# Side-chain changes in an antibody Fv against Mll5951

The target is the Mll5951 protein from Alphaproteobacteria.

Target sequence: MIETLESNHPSAYSLTMPFARKLILHVPVSDETLLDGFVEQCLNDGVSLVAVVGPGCARVEDIIDEIVVGDGSDETRFISTTSHPDEPFEDVLNMARAWEFERGDPVEEVRL

Starting Fv, with heavy (HC) and light (LC) chains each numbered sequentially: VH: EVQLVQSGAEVKKPGASVKVSCKASGYGFSRVMIHWVRQAPGQGLEWIGGIYTKNGLTKYRQKFQGRVTMTADTSTSTVYMELSSLRSEDTAVYYCARRARSGRIRRFRRRYYVWGQGTLVTVSS VL: DVQVTQSPSSLSASVGDRVTITCRSSQSLLYNNLKYLLSWYLHKPGKAPQLLIYEGSNRKSGVPDRFSGSGSGTDFTLTISSLQPEDFATYYCMQTRNGRWTFGQGTKVEIK

Here is the predicted structure of the unmutated complex.
């Protein structure tokens, strides 16, 4: 059984609580400028998957991917992203649970 | 879906400058890397450079350093490539490109690019 | 900085032939220990370049099975297992290390 974790990360209040390696990010986000800090935290914590759910998720996924790539100078920056505008949440959760190299890791839900 | 639309064909004389635009449709344009590539008649594809719209950082191929200027206008989702001191060998089709993504559900993003339709620049006396 | 050399510069072939094109990089294109910063494009006059293979060996969705990419490190190969009439075009490899692009000089595949 893979359990989910739910957290609110209102930007780096605690640097001692890293993200799980697999995240579900719920949209809408309160402020898109929070996405820069969120992605940098994900990269620092070794997040491998961010699955974005909710209305407008494709836009948020694209923003996340562009932040990950940046100007292209640092090819070690890598996070897989997906978007799920109309998919039942349980299907997204099952996909994240089955994510290839992190099958035993919990899926953490994030709201910004 | 991202689409890139470029400005129309240009005819220029040697020594002039040309400024080609590339407009992205869709959502925010404040954090994108846009690349420029050209192909002269009978020649291969040639990277000119790129611009990162978040901070205006540019990377130019050395061959074009000093002759090319790339700028971005995030309010119109448009980047510009200006090439100065034109020569006949600058006659080419100029393309912009950016990373593509798909809106299809349950797909993992792949690292590939969407290309503009191309802009023919002709330099002739 | 990174140079890529493509071979051959042109070739003549018949429908049904097996075609092999090579690309050699001046530096390793290994990225994140798992992927290669090398892509293969097909280009026809009057059209934008069409991606065939990305990350060394991954076929883009919709590209026929007859196209395959292989190789590692500095040496990469595009193979067309059975040439079709629509495959007569110019093929380019492209590297993207450090956010800087280099195209090979191209291989023109012509009908015999």
């Amino acid at each position: 059984m893979i359990e989910t974790l739910e957290s609110n990360h209102p930007s780096a209040y605690s640097l001692t609580m890293p993200f799980a390696r697999k995240l579900i990010l719920h949209v809408p986000v309160s402020d898109e400028t929070l996405l820069d800090g969120f992605v940098e935290q994900c990269l620092n914590d070794g997040v491998s998957l961010v699955a974005v759910v909710g209305p407008g998720c494709a836009r948020v996924e694209d923003i996340i991917d562009e932040i990950v790539v940046g100007d292209g100078s640092d090819e070690t920056r890598f996070i897989s992203t997906t978007s799920h505008p109309d998919e039942p949440f349980e299907d997204v959760l099952n996909m994240a649970r089955a994510w290839e190299f992190e099958r035993g890791d919990p899926v953490e839900e994030v709201r910004l | 879906e991202v689409q890139l639309v470029q400005s129309g064909a240009e005819v220029k004389k040697p020594g002039a400058s040309v400024k080609v635009s590339c407009k992205a449709s869709g959502y925010g344009f404040s954090r994108v890397m846009i690349h420029w590539v050209r192909q002269a008649p009978g020649q291969g594809l040639e990277w000119i450079g790129g611009i990162y719209t978040k901070n205006g950082l540019t990377k130019y191929r050395q061959k074009f350093q000093g002759r090319v200027t790339m700028t971005a206008d995030t309010s119109t989702s448009t980047v510009y490539m200006e090439l100065s001191s034109l020569r006949s060998e600058d006659t080419a089709v100029y393309y912009c490109a950016r990373r593509a993504r798909s809106g299809r559900i349950r797909r993992f993003r792949r690292r590939y690019y969407v290309w503009g339709q191309g802009t023919l620049v002709t330099v002739s006396s | 900085d990174v140079q890529v050399t493509q071979s051959p510069s042109s070739l003549s072939a018949s429908v049904g032939d097996r075609v092999t094109i090579t690309c050699r990089s001046s530096q390793s294109l290994l990225y994140n220990n798992l992927k290669y910063l090398l892509s293969w494009y097909l280009h026809k006059p009057g059209k934008a370049p069409q991606l065939l293979i990305y990350e060394g060996s991954n076929r883009k969705s919709g590209v026929p099975d007859r196209f395959s990419g292989s190789g590692s490190g500095t040496d990469f190969t595009l193979t067309i297992s059975s040439l079709q009439p629509e495959d007569f075009a110019t093929y380019y490899c492209m590297q993207t290390r450090n956010g800087r692009w280099t195209f090979g000089q191209g291989t023109k595949v012509e009908i015999k």

All structures and outcomes here come from computation, and none has been measured.

## Mutant 1: HC S102N

HC S102, in CDR-H3, has no stable contact with the target. If tested, S102N should come out about level with the starting design, which remains our reference. The asparagine only grazes target D62, apparently adding little, while HC R31 loses contact with target I63.

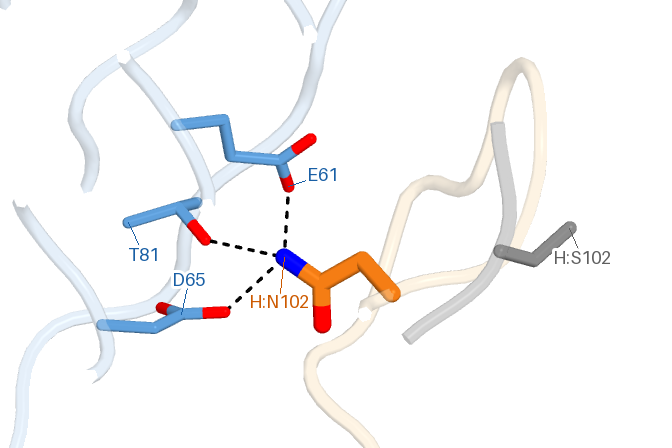
HC S102N, with the old side chain gray, the new one orange, and target E61, D65 and T81 blue. Throughout, dashed lines are the polar contacts of just the one model drawn; the discussion ignores those that don't recur across predictions.

## Mutant 2: HC R99Y and LC N98D

HC R99, in CDR-H3, forms a salt bridge with target D65 and rests against V69. LC N98, in CDR-L3, brushes target G72, S73 and E75. The binder bearing both changes is predicted to engage the target far less tightly than the reference. No reliable pose emerges. Removing a positive charge and adding a negative one probably suits this acidic surface poorly, but their effects cannot be separated.

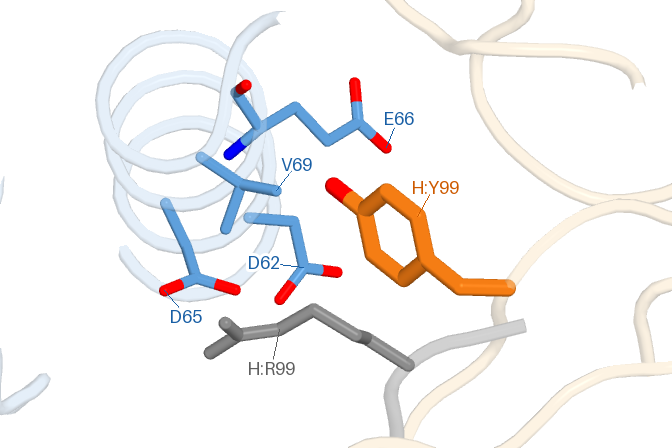
HC R99Y with target D62, D65, E66 and V69.

## Mutant 3: LC N98K

Here LC N98, at the fringe of target G72, S73 and E75, changes alone. N98K yields a binder expected to grip more firmly, and it becomes the reference.

The lysine lies against target E75 and makes a backbone hydrogen bond to it. Elsewhere, HC R111 gains a salt bridge to target D65 and LC L34 meets target F78, while LC G99 loses its backbone hydrogen bond to target G72. The added packing and a charge complementary to the surface probably both help.

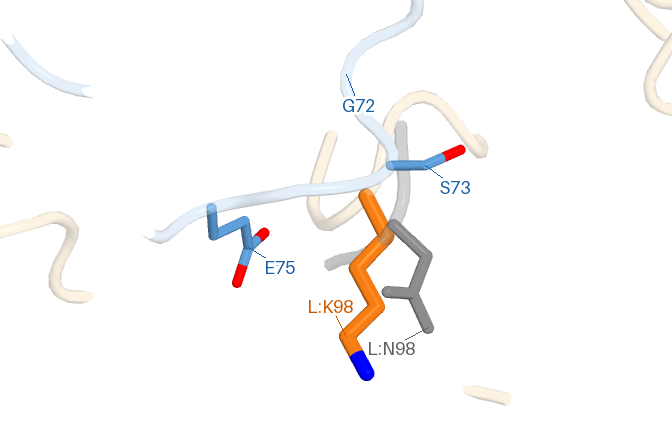
LC N98K with target G72, S73 and E75.

## Mutant 4: HC F108V

HC F108, in CDR-H3, sits against target T82 and W99. Predicted affinity following F108V is roughly maintained, and the reference stays. Valine only skims target T81 and W99, and HC R31 slips off target I63, so the ring's packing seems to contribute little.

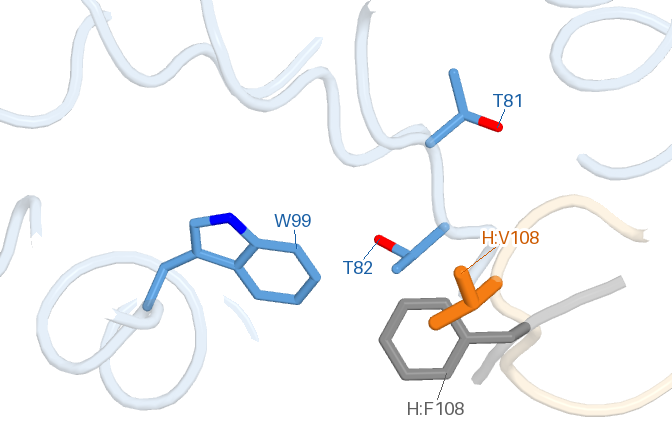
HC F108V with target T81, T82 and W99.

## Mutant 5: HC V32Y and LC G99L

HC V32, in CDR-H1, lightly contacts target E66, and LC G99, in CDR-L3, just reaches target D71 and G72. With both changes in place, the model suggests much worse binding than the reference. It cannot place the binder with confidence. Either larger side chain could crowd the interface, though this pair does not tell us which.

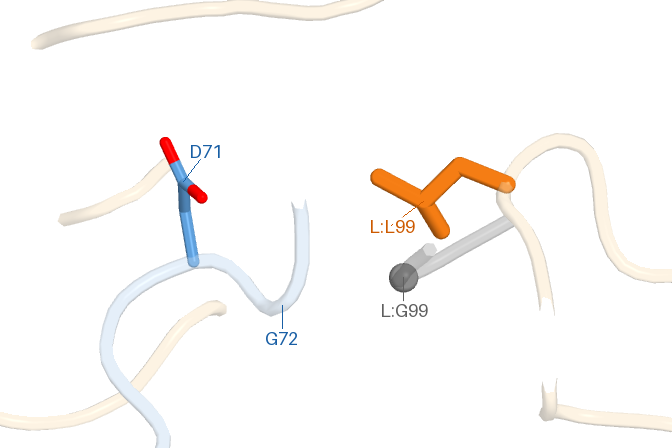
LC G99L laid onto the earlier design's pose, with target D71 and G72.

## Mutant 6: HC R31Y

HC R31, in CDR-H1, forms a salt bridge with target D36 and lies across D36, I63 and I67. Under R31Y, interaction with the target is predicted to be favoured, and this mutant becomes the reference. Tyrosine gives up the salt bridge but covers the same residues. An aromatic ring is probably a better neighbour for the isoleucines than a charged guanidinium, which is costly to remove from water.

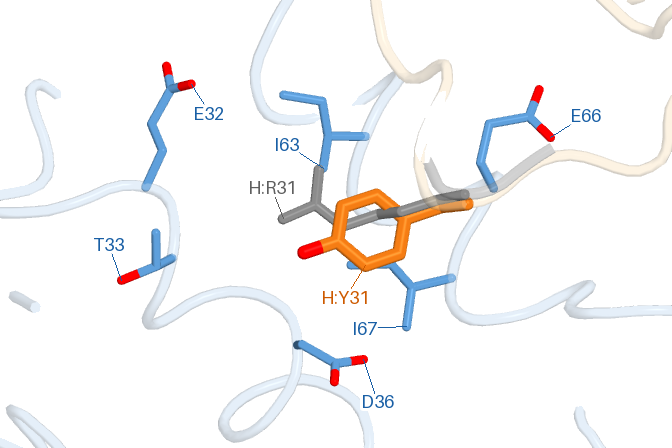
HC R31Y with target E32, T33, D36, I63, E66 and I67.

## Mutant 7: LC R97S

LC R97, in CDR-L3, makes a salt bridge to target E75. R97S is expected to finish about even with the reference and is not carried forward. Serine hydrogen-bonds to E75, which may compensate for the ion pair. Packing is lost between HC R107 and target H84, and between LC K98 and target E75, at little apparent cost.

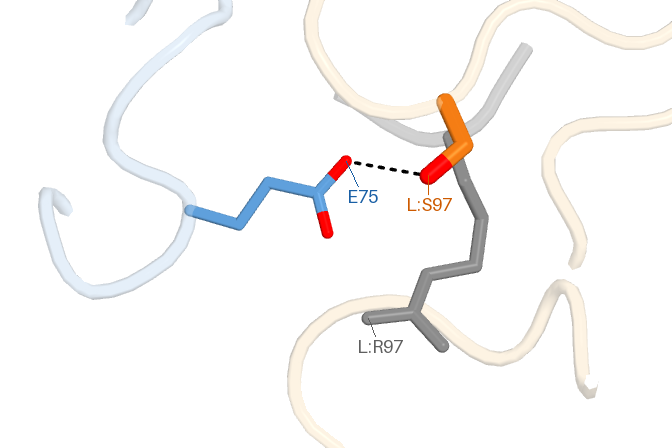
LC R97S with target E75.

## Mutant 8: LC R97N

The same arginine, paired with target E75, now becomes asparagine. This binder is computed to engage the target far less tightly than the reference. Asparagine hardly contacts E75, and LC K98 loses its backbone hydrogen bond to that residue. Since serine is tolerated, lost charge alone cannot explain this. More likely, asparagine's geometry fails to sustain the polar contacts around E75.

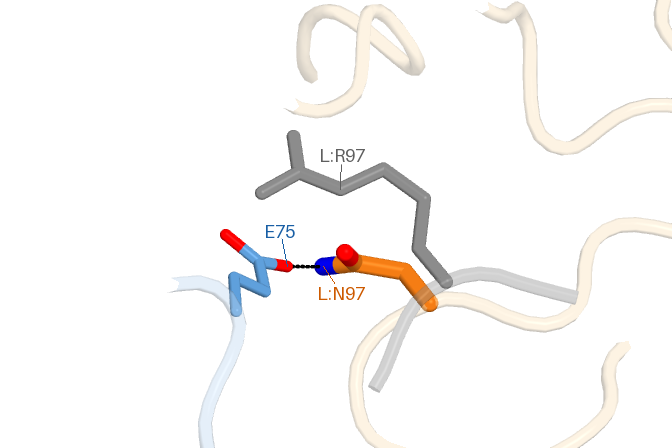
LC R97N with target E75.

## Mutant 9: HC K54Y and HC K59H

Both lysines lie in CDR-H2. HC K54 forms a salt bridge with target D36. HC K59 holds target D71 through packing, a salt bridge and a hydrogen bond to its backbone, and also hydrogen-bonds to target S73. Together the changes yield a binder with a much weaker predicted grip than the reference.

Tyrosine and histidine pack against and hydrogen-bond to D36 and D71 respectively, but both salt bridges and the S73 bond disappear. Hydrogen bonds gained from HC Y27 to target D62 and from LC G99 to target G72 apparently cannot offset that loss.

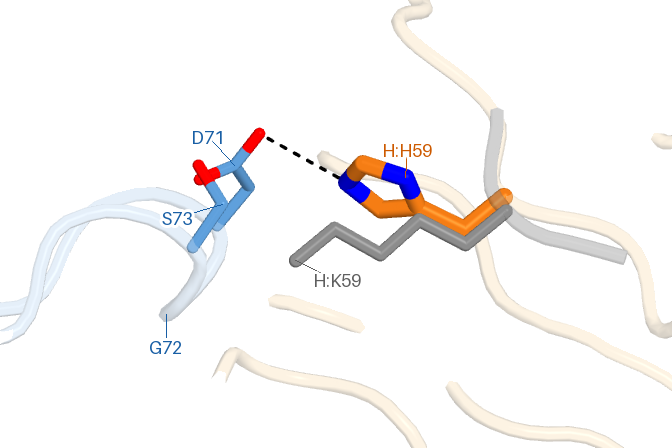
HC K59H with target D71, G72 and S73.

## Mutant 10: HC R104N

HC R104, in CDR-H3, hydrogen-bonds to the backbone of target S83. Modelled affinity after R104N is essentially unchanged, so the reference stands. Asparagine makes no lasting contact, and HC R109 loses its salt bridge to target D62. This arginine-rich loop may have charge to spare.

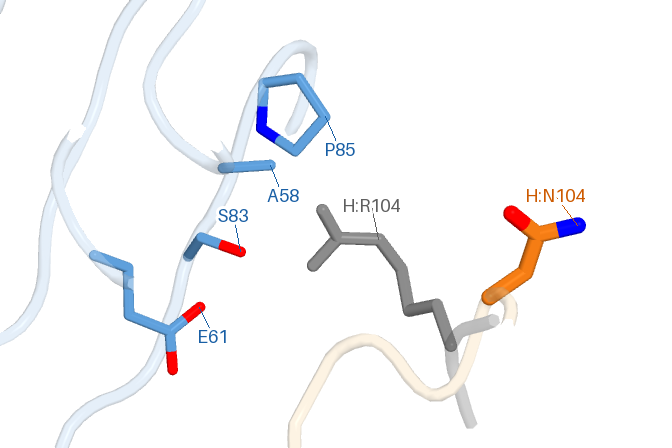
HC R104N with target A58, E61, S83 and P85.

## Mutant 11: HC K54Y

HC K54, the salt-bridge partner of target D36, now changes alone. With K54Y in place, the Fv is predicted to bind worse than the reference. Tyrosine again packs against and hydrogen-bonds to D36, while HC R101 loses its packing with target D62. A neutral donor seems a poor substitute for charge here. The penalty is smaller than in mutant 9, suggesting that HC K59H adds its own cost there.

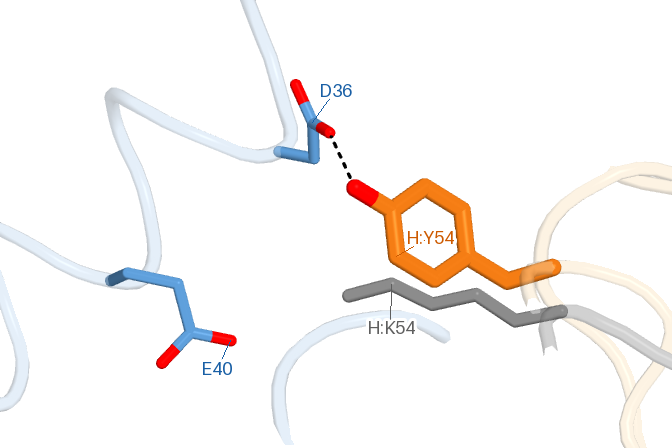
HC K54Y with target D36 and E40.

## Mutant 12: HC G28S and HC L57N

HC G28, in CDR-H1, has no persistent contact, while HC L57, in CDR-H2, leans on target D71. Under the paired changes, the computed interaction is more favourable, and both pass into the reference.

Serine now meets target I63 and HC Y31 extends to target E66, whereas the asparagine lets go of D71. HC K59 also loses its salt bridge to D71, and HC R101 its packing with target D62. A snugger CDR-H1 against the target helix could explain the gain, but neither change is tested alone.

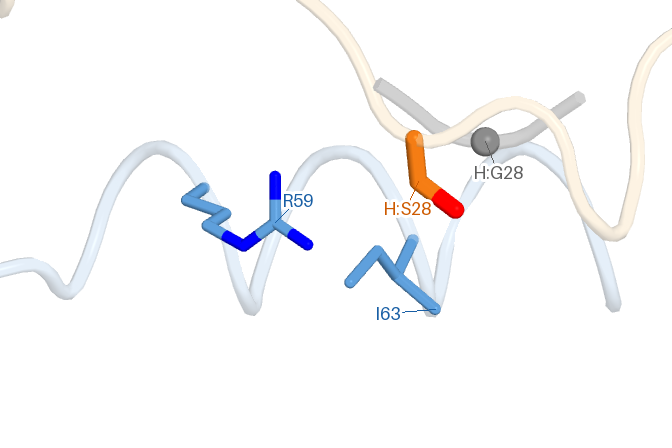
HC G28S with target R59 and I63.

## Mutant 13: HC M33L

HC M33, in CDR-H1, rests on target D71. If tested, M33L is expected to fall behind the reference. Leucine still contacts D71, but HC Y31 leaves target E66, HC K59 trades packing on D71 for a salt bridge, and HC R107 shifts from target H84 to W99. The branched leucine may seat the loops less well than flexible methionine, though these mixed contacts give no clear explanation.

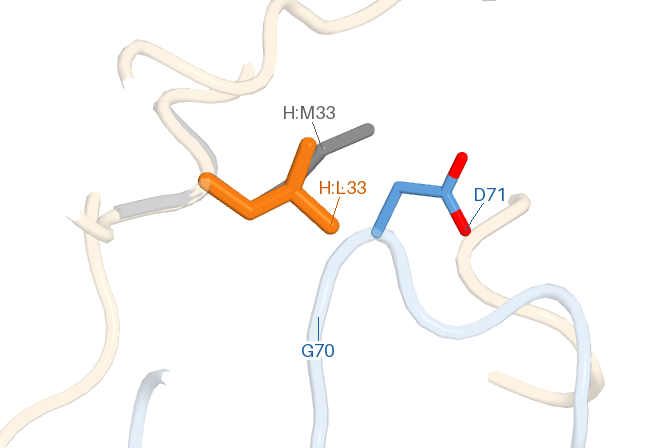
HC M33L with target G70 and D71.

## Mutant 14: LC G99V

LC G99 makes only glancing contact with target D71 and G72. The binder bearing G99V is predicted to hold the target far less tightly than the reference.

Valine's own contact is equally slight, but HC K59 loses its packing with target D71 and its hydrogen bond to S73. New salt bridges from HC R109 to target D65 and from LC K98 to target E75 do not rescue it. Glycine's small size or backbone freedom probably matters beside this target loop, which would also fit mutant 5.

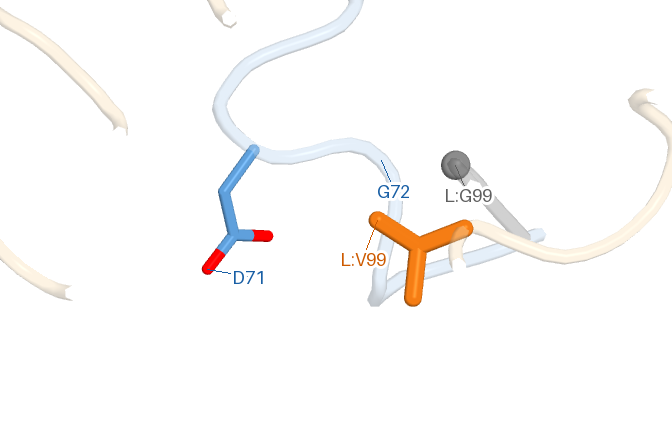
LC G99V with target D71 and G72.

## The resulting design and what the target wants

The best design is mutant 12, which carries HC G28S, HC R31Y, HC L57N and LC N98K. It is predicted to bind far better than the start, and its interface is modelled with moderate confidence.

Final sequence: VH: EVQLVQSGAEVKKPGASVKVSCKASGYSFSYVMIHWVRQAPGQGLEWIGGIYTKNGNTKYRQKFQGRVTMTADTSTSTVYMELSSLRSEDTAVYYCARRARSGRIRRFRRRYYVWGQGTLVTVSS VL: DVQVTQSPSSLSASVGDRVTITCRSSQSLLYNNLKYLLSWYLHKPGKAPQLLIYEGSNRKSGVPDRFSGSGSGTDFTLTISSLQPEDFATYYCMQTRKGRWTFGQGTKVEIK

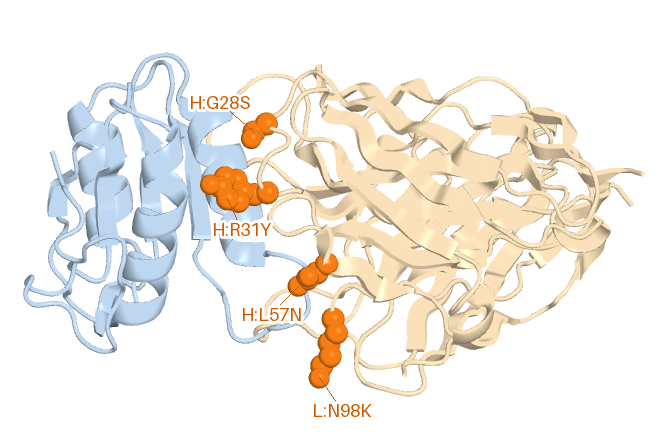
The whole final complex, with the target pale blue, the binder pale orange, and side chains that differ from the start as orange spheres.

The predictions favour positive side chains facing the target's acidic residues. HC R98, R99, R101, R109 and R111 together pair with target E61, D62, D65 and E66, though none is changed alone. Lysine is preferred at HC 54, against target D36, and probably at HC 59, against target D71 and S73. Around target E75, the models favour lysine at LC 98 and a side chain at LC 97 that keeps a polar bond, as arginine and serine do.

Over target I63 and I67, the preference is instead for tyrosine at HC 31. Serine at HC 28 and asparagine at HC 57 are favoured as a pair, while HC 102, 104 and 108 tolerate the changes tried. The predictions argue against neutralising the CDR-H2 lysines, placing asparagine at LC 97, or replacing HC M33 or LC G99 with branched side chains beside the target's G70–S73 loop.